Binder design against an Arc family DNA-binding protein

The target is an Arc family DNA-binding protein from Enterobacteriaceae, possibly one domain of it: MKVRDIAPYGVRMPSDLKEKIQEQAKAHGRSMNAEIVQILEESFEGYSGEGEGNDEDLIKLYEQQIEAMKSVIDLQEKSFNLATEQIALLKLHYKMATGVDIQDFLNKTVNYKEIAERHGLKNEDKEP

The starting design is a 64-residue minibinder: MDKTLEELFKELEERIVESFFGSAEIKIKLNGDPEDVDDAKKYALRQSRENSKILRKILKKLRS

Structure prediction before any mutation:
Amino acid sequence: MKVRDIAPYGVRMPSDLKEKIQEQAKAHGRSMNAEIVQILEESFEGYSGEGEGNDEDLIKLYEQQIEAMKSVIDLQEKSFNLATEQIALLKLHYKMATGVDIQDFLNKTVNYKEIAERHGLKNEDKEP
Amino acid sequence: MDKTLEELFKELEERIVESFFGSAEIKIKLNGDPEDVDDAKKYALRQSRENSKILRKILKKLRS
Repeated sequence: MKVRDIAPYGVRMPSDLKEKIQEQAKAHGRSMNAEIVQILEESFEGYSGEGEGNDEDLIKLYEQQIEAMKSVIDLQEKSFNLATEQIALLKLHYKMATGVDIQDFLNKTVNYKEIAERHGLKNEDKEP
Repeated sequence: MDKTLEELFKELEERIVESFFGSAEIKIKLNGDPEDVDDAKKYALRQSRENSKILRKILKKLRS
């Protein structure tokens, strides 16, 4: 595409930007117009090409984040399930040894609602 | 420390319930940042260890 066959398009730019482009054009051995066109073309190519490579890196990062979150959730579930099973067996042992259901005492003395509220789970009993 | 069986059961029950709701809070805040994930894992393991200490105290008292 030849420059002389294209009608000019007027662009206002700060003088320091103009000087910067002029210096770069001189360094590259081409006209100011050719330098501007090249910079714009590289900007659009960089967006497209870098976006493709960045998309793969971004997907890999998300997969790593998901796997890390799954690892934490799995550890928390195993720890909670184990503790729940262990205390249930101890509660049963207590009932066999004493004849008393310790859960009646726990229901009266443990403030389950207050504990939930400390973790920002106020009037919403629904969890994701 | 000479806690009663009732006090030990209460302490253990409160820790388990705290762990359940604390885990829900962590899920809401997690976005996969490696430092936050590592801290959450260390917290979960520490809670398991502390729970085990109380469990052993209860078991010892029940068997005596």

All structures and binding effects here are computed rather than measured, and they may be mistaken.

Step 1. The mutation is K41->Y, in the binder's second helix, where the lysine hydrogen-bonds to target S71 and lies against S71, V72 and L75. What K41->Y does, basically, is reduce predicted binding. The tyrosine keeps V72 and L75 but loses S71, probably because a rigid ring cannot place a polar group where the flexible lysine does. We keep the starting design.

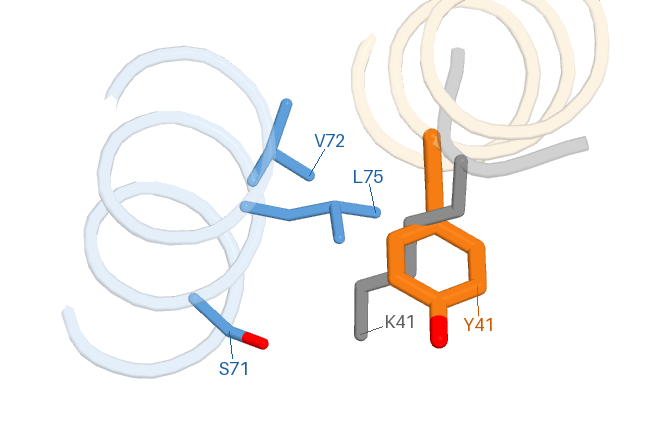
K41->Y beside target S71, V72 and L75, with the old side chain gray, the new one orange and target residues blue. Only one of the repeated predictions is pictured each time, with dashes for its possible hydrogen bonds; some don't hold up in repeat predictions, and the text doesn't count them.

Step 2. F9->N/E14->K changes the first helix. F9 sits among target I87, L90, K91, Y94 and I102, while E14 touches target V110 and I115. Judged against the best design so far, the pair confers greatly diminished predicted binding, and we drop it. No reliable pose emerges, so new contacts cannot be read. A small amide is a plausible misfit in the ring's largely hydrophobic site, but the charge reversal at 14 may also contribute.

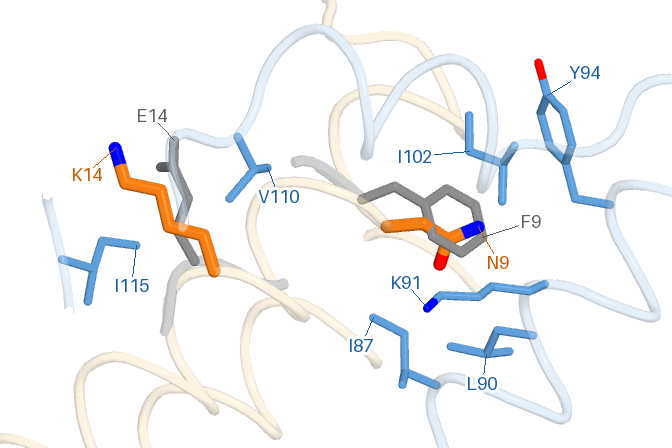
F9->N/E14->K laid onto the earlier design's pose, near target I87, L90, K91, Y94, I102, V110 and I115.

Step 3. F21->Y adds a hydroxyl to a first-helix ring that rests on target I115, A116, H119 and L121. The short version for F21->Y: likely better binding. The tyrosine touches the same residues and makes no new hydrogen bond, so the contacts do not explain the gain. Perhaps a polar tip suits a partly exposed ring. Y21 is carried forward.

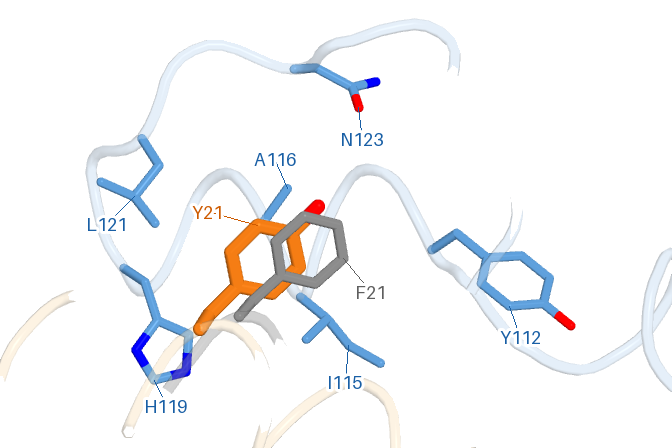
F21->Y with target I115, A116, H119 and L121 around it.

Step 4. A44->T enlarges a second-helix residue that touches only target L75. A44->T on the target: probable improvement. Threonine keeps L75 and also reaches target Q76, and the bond from binder K41 to target S71, missing from the preceding model, reappears. The slightly larger side chain seems to fill spare room between a nonpolar and a polar neighbor. T44 joins Y21 in the best design so far.

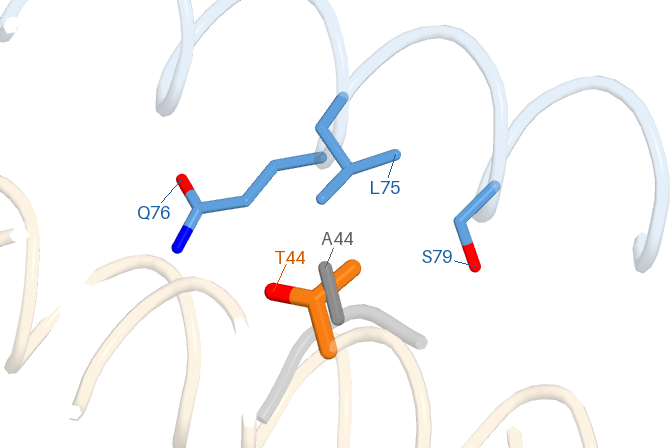
A44->T beside target L75, Q76 and S79.

Step 5. L5->M alters the start of the first helix, where the leucine leans on target Y94. If we introduce L5->M, what we expect to see is steady binding. Methionine also leans on Y94, suggesting that either hydrophobic side chain serves. Nearby, binder K10 picks up target F105 and binder E6 loses its hydrogen bond to Y94, with no clear net effect. We keep L5.

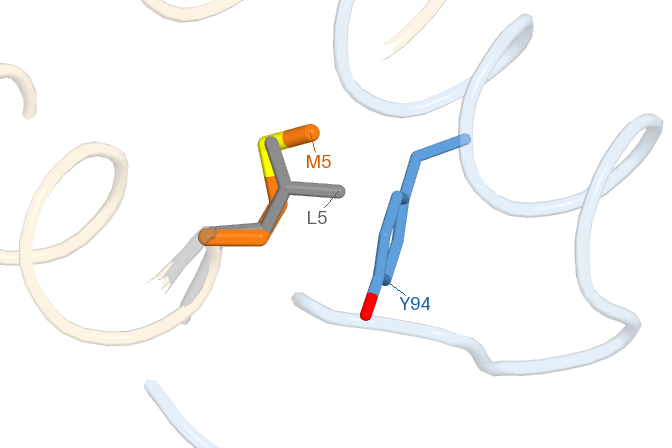
L5->M against target Y94.

Step 6. E6->I replaces the neighboring glutamate, which hydrogen-bonds to target Y94 and contacts I102 and F105. What E6->I does, basically, is weaken predicted binding. Isoleucine retains only F105. The hydrogen bond alone is a poor explanation, since step 5 loses it without a net cost. More likely, a short, branched, nonpolar side chain suits this spot less than a long polar one. E6 stays.

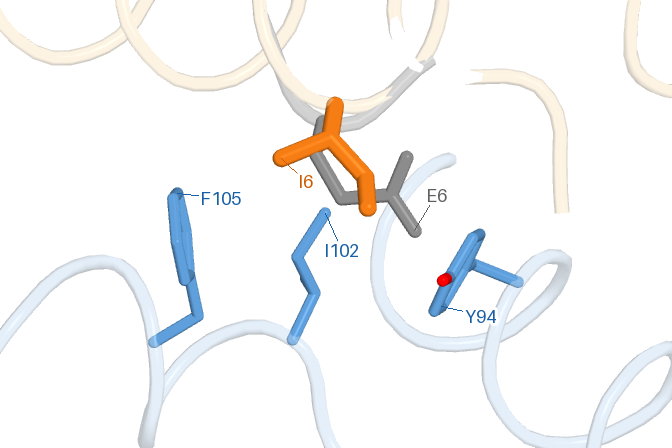
E6->I near target Y94, I102 and F105.

Step 7. S23->T adds a methyl group to a first-helix serine lying against target Q76. Judged against the best design so far, S23->T confers much poorer predicted binding. Threonine still touches Q76, and the only contact lost is a distant one, between binder E6 and target I102, which hardly explains so large a drop. Branching next to the backbone may be awkward at this site. We retain serine.

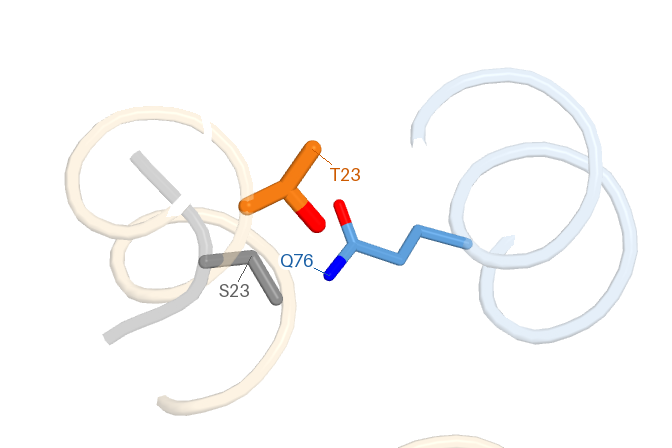
S23->T next to target Q76.

Step 8. E6->Q removes the charge from the glutamate that bonds to target Y94 and touches I102 and F105. The short version for E6->Q: likely no change. Glutamine gives up the hydrogen bond but holds both I102 and F105. Read alongside step 6, this suggests that a long, polar side chain matters more here than the charge or the bond. The mutation is not kept.

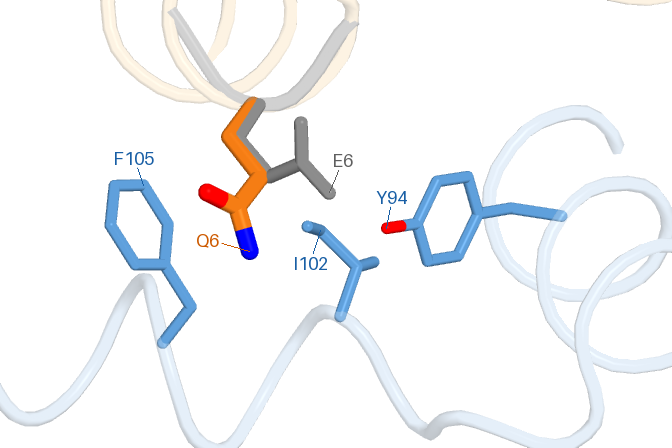
E6->Q with target Y94, I102 and F105.

Step 9. G22->T/K27->Q changes the later part of the first helix. G22 only grazes target H119, and K27 lies against target I73 and Q76. G22->T/K27->Q on the target: probable improvement. Binder Q27 keeps I73 and now hydrogen-bonds to Q76, while T22 still makes only glancing contact. The new bond may help, and replacing a flexible glycine may steady the helix, but we cannot divide the credit. Both mutations are carried forward.

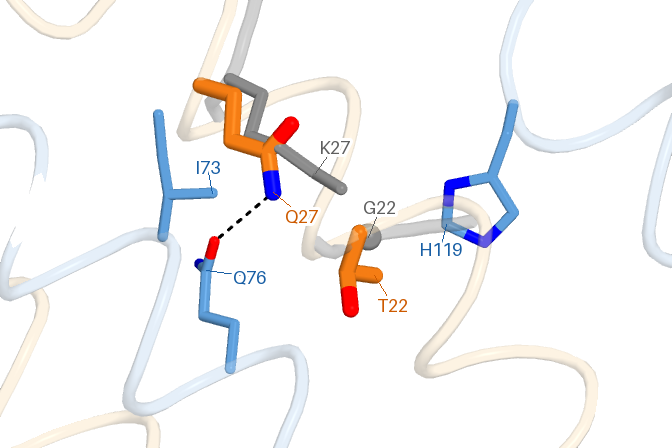
G22->T/K27->Q with target I73, Q76 and H119.

Step 10. L45->M changes a second-helix leucine that rests on target L75. If we introduce L45->M, what we expect to see is binding much as before. Methionine makes the same contact, so the exact shape of this side chain appears to matter little. L45 remains.

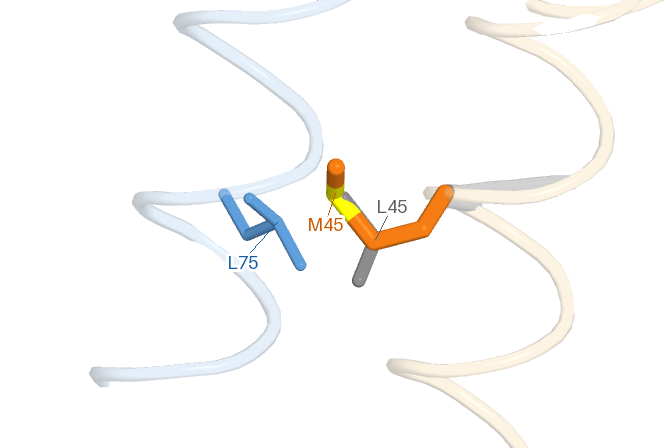
L45->M beside target L75.

Step 11. F9->Q/L55->R changes both helices. F9 nestles among target I87, L90, K91, Y94 and I102, and L55 touches target Q86 and L90. What the pair does, basically, is cut predicted binding sharply. R55 keeps both neighbors, but Q9 holds only I102, and binder I16 loses target F80. A new backbone hydrogen bond from binder N31 to target Q65 does not make up the difference. As in step 2, losing the ring is the likely cause, though again a second mutation clouds the inference. We discard both.

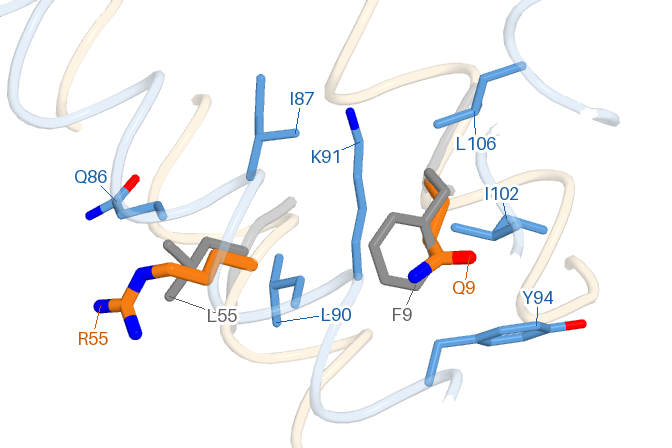
F9->Q/L55->R with target Q86, I87, L90, K91, Y94 and I102.

Step 12. E13->I/T22->W falls in the first helix. E13 forms a salt bridge with target K91, hydrogen-bonds to Y112 and touches L106, while T22 just brushes target H119. Judged against the best design so far, the pair confers far weaker predicted binding. I13 contacts target I87, L106 and V110, W22 settles against H119, and binder F9 loses I87. The added hydrophobic contact probably cannot repay depriving K91 and Y112 of their polar partner, although the bulky tryptophan may share the blame. Neither is kept.

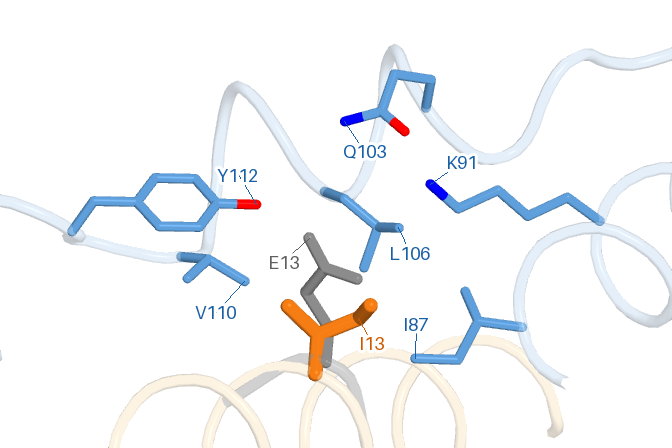
E13->I in the variant that also carries T22->W, with target I87, K91, L106, V110 and Y112.

Step 13. L45->Q/I58->T makes two second-helix positions polar. L45 rests on target L75, and I58 on target L90. The short version for L45->Q/I58->T: likely no change. Q45 scarcely reaches L75, while T58 stays on L90. Binder L55 and L62 gain contacts with target I87 and L90 respectively, as binder F9 loses I87. These positions seem forgiving, perhaps because neighbors take up the slack. The best design so far stands.

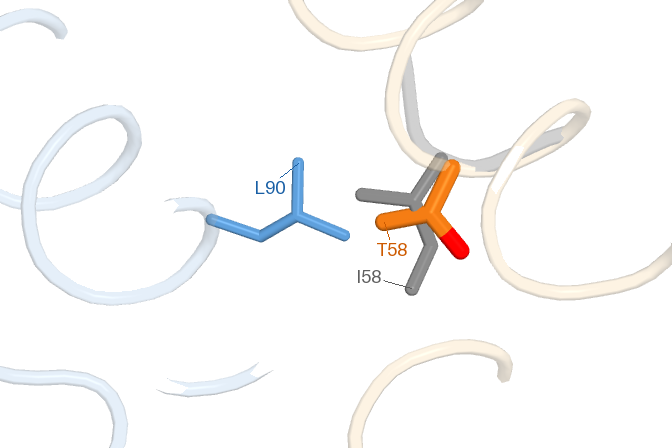
I58->T beside target L90, with the old binder laid onto the new pose.

Step 14. K10->I replaces a first-helix lysine that touches target T109. K10->I on the target: probable wash. Isoleucine keeps T109 and adds target F105, while binder E6 slips off target I102. Extra hydrophobic contact apparently buys little here, and we keep K10.

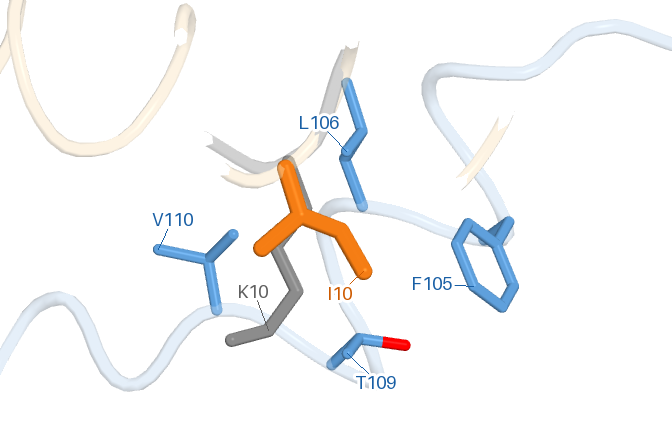
K10->I near target F105 and T109.

Step 15. S23->D puts a charge on the position facing target Q76. If we introduce S23->D, what we expect to see is unchanged binding. Aspartate touches Q76 as serine does. Unlike threonine, it has no branch at its first side-chain carbon, which fits the idea that shape, more than size or charge, is the trouble in step 7. S23 stays.

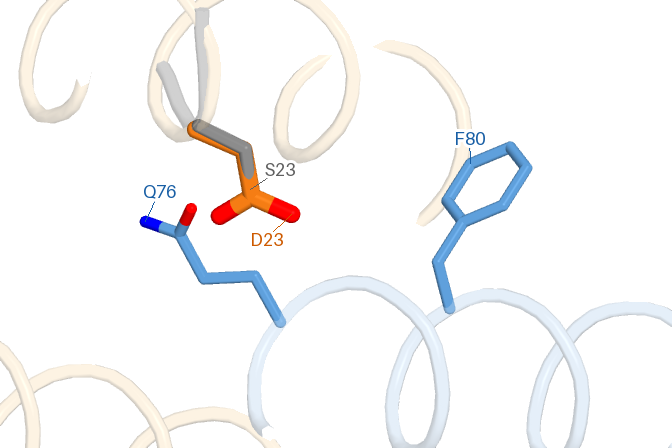
S23->D with target Q76 and F80.

Step 16. L55->A trims the second-helix leucine that touches target Q86 and L90. What L55->A does, basically, is leave predicted binding as it was. Alanine keeps Q86 and loses L90, and binder S52 gains a hydrogen bond to Q86, which may compensate. The leucine therefore looks dispensable. This adds to the suspicion on F9->Q in step 11, although arginine could do harm that alanine does not. The mutation is not adopted.

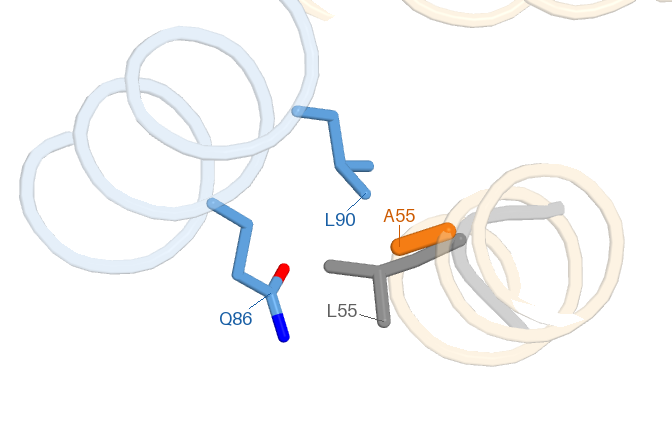
L55->A beside target Q86 and L90.

Step 17. V37->K changes a valine early in the second helix, set against target A68 and V72. Judged against the best design so far, V37->K confers severely diminished predicted binding. Lysine touches the same residues, so the contacts alone do not show why. Presumably a long, charged side chain is costly on this small nonpolar patch, where it finds no polar partner. We keep V37.

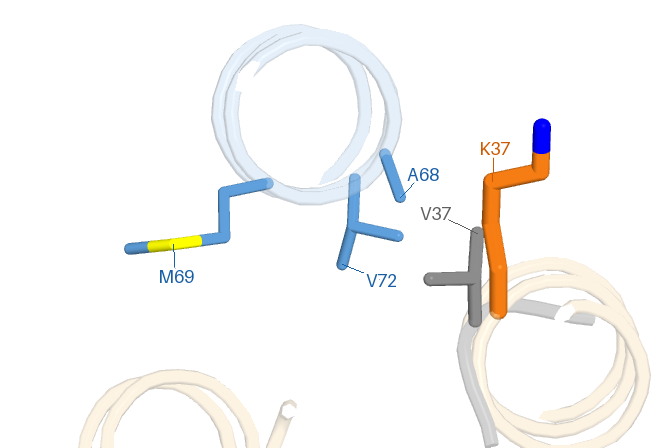
V37->K against target A68, M69 and V72.

The best design overall comes from step 9 and carries F21->Y/G22->T/K27->Q/A44->T. It has a confidently modelled interface and is predicted to bind far better than the starting design.

Its sequence is: MDKTLEELFKELEERIVESFYTSAEIQIKLNGDPEDVDDAKKYTLRQSRENSKILRKILKKLRS

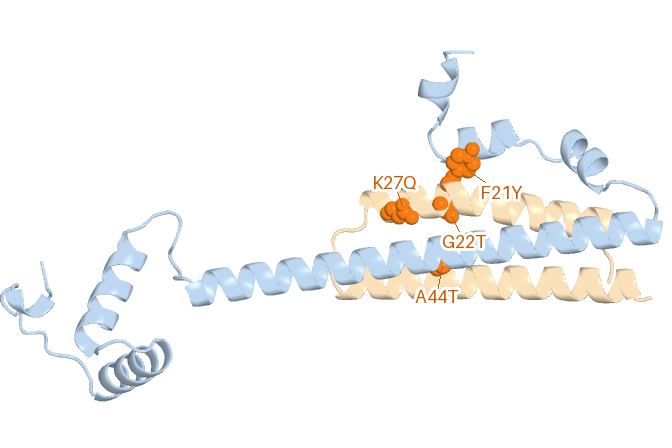
The final complex, with the target pale blue, the binder pale orange and the side chains that differ from the start as orange spheres.

What does this target want from a binder? The predictions favor two helices covering its largely hydrophobic helical surface, with polar partners at particular spots. On the binder's first helix, they favor an aromatic ring at 9 for the site around target I87, L90 and Y94, and glutamate at 13 for target K91 and Y112, though both conclusions rest on paired mutations. Tyrosine is preferred to phenylalanine at 21, a long polar residue suits 6, and T22 with Q27 helps as a pair. Binder I16, V17, E18 and F20 also line the modelled interface but remain untested.

On the second helix, the predictions favor a compact nonpolar residue at 37, lysine at 41 to reach target S71, and threonine at 44 against target L75 and Q76. Binder positions 5, 10, 45, 55 and 58 tolerate at least some substitution, without predicted gain. The choices to avoid are isoleucine at 6, threonine at 23, lysine at 37 and tyrosine at 41, and probably also a polar residue at 9 or a hydrophobic one at 13.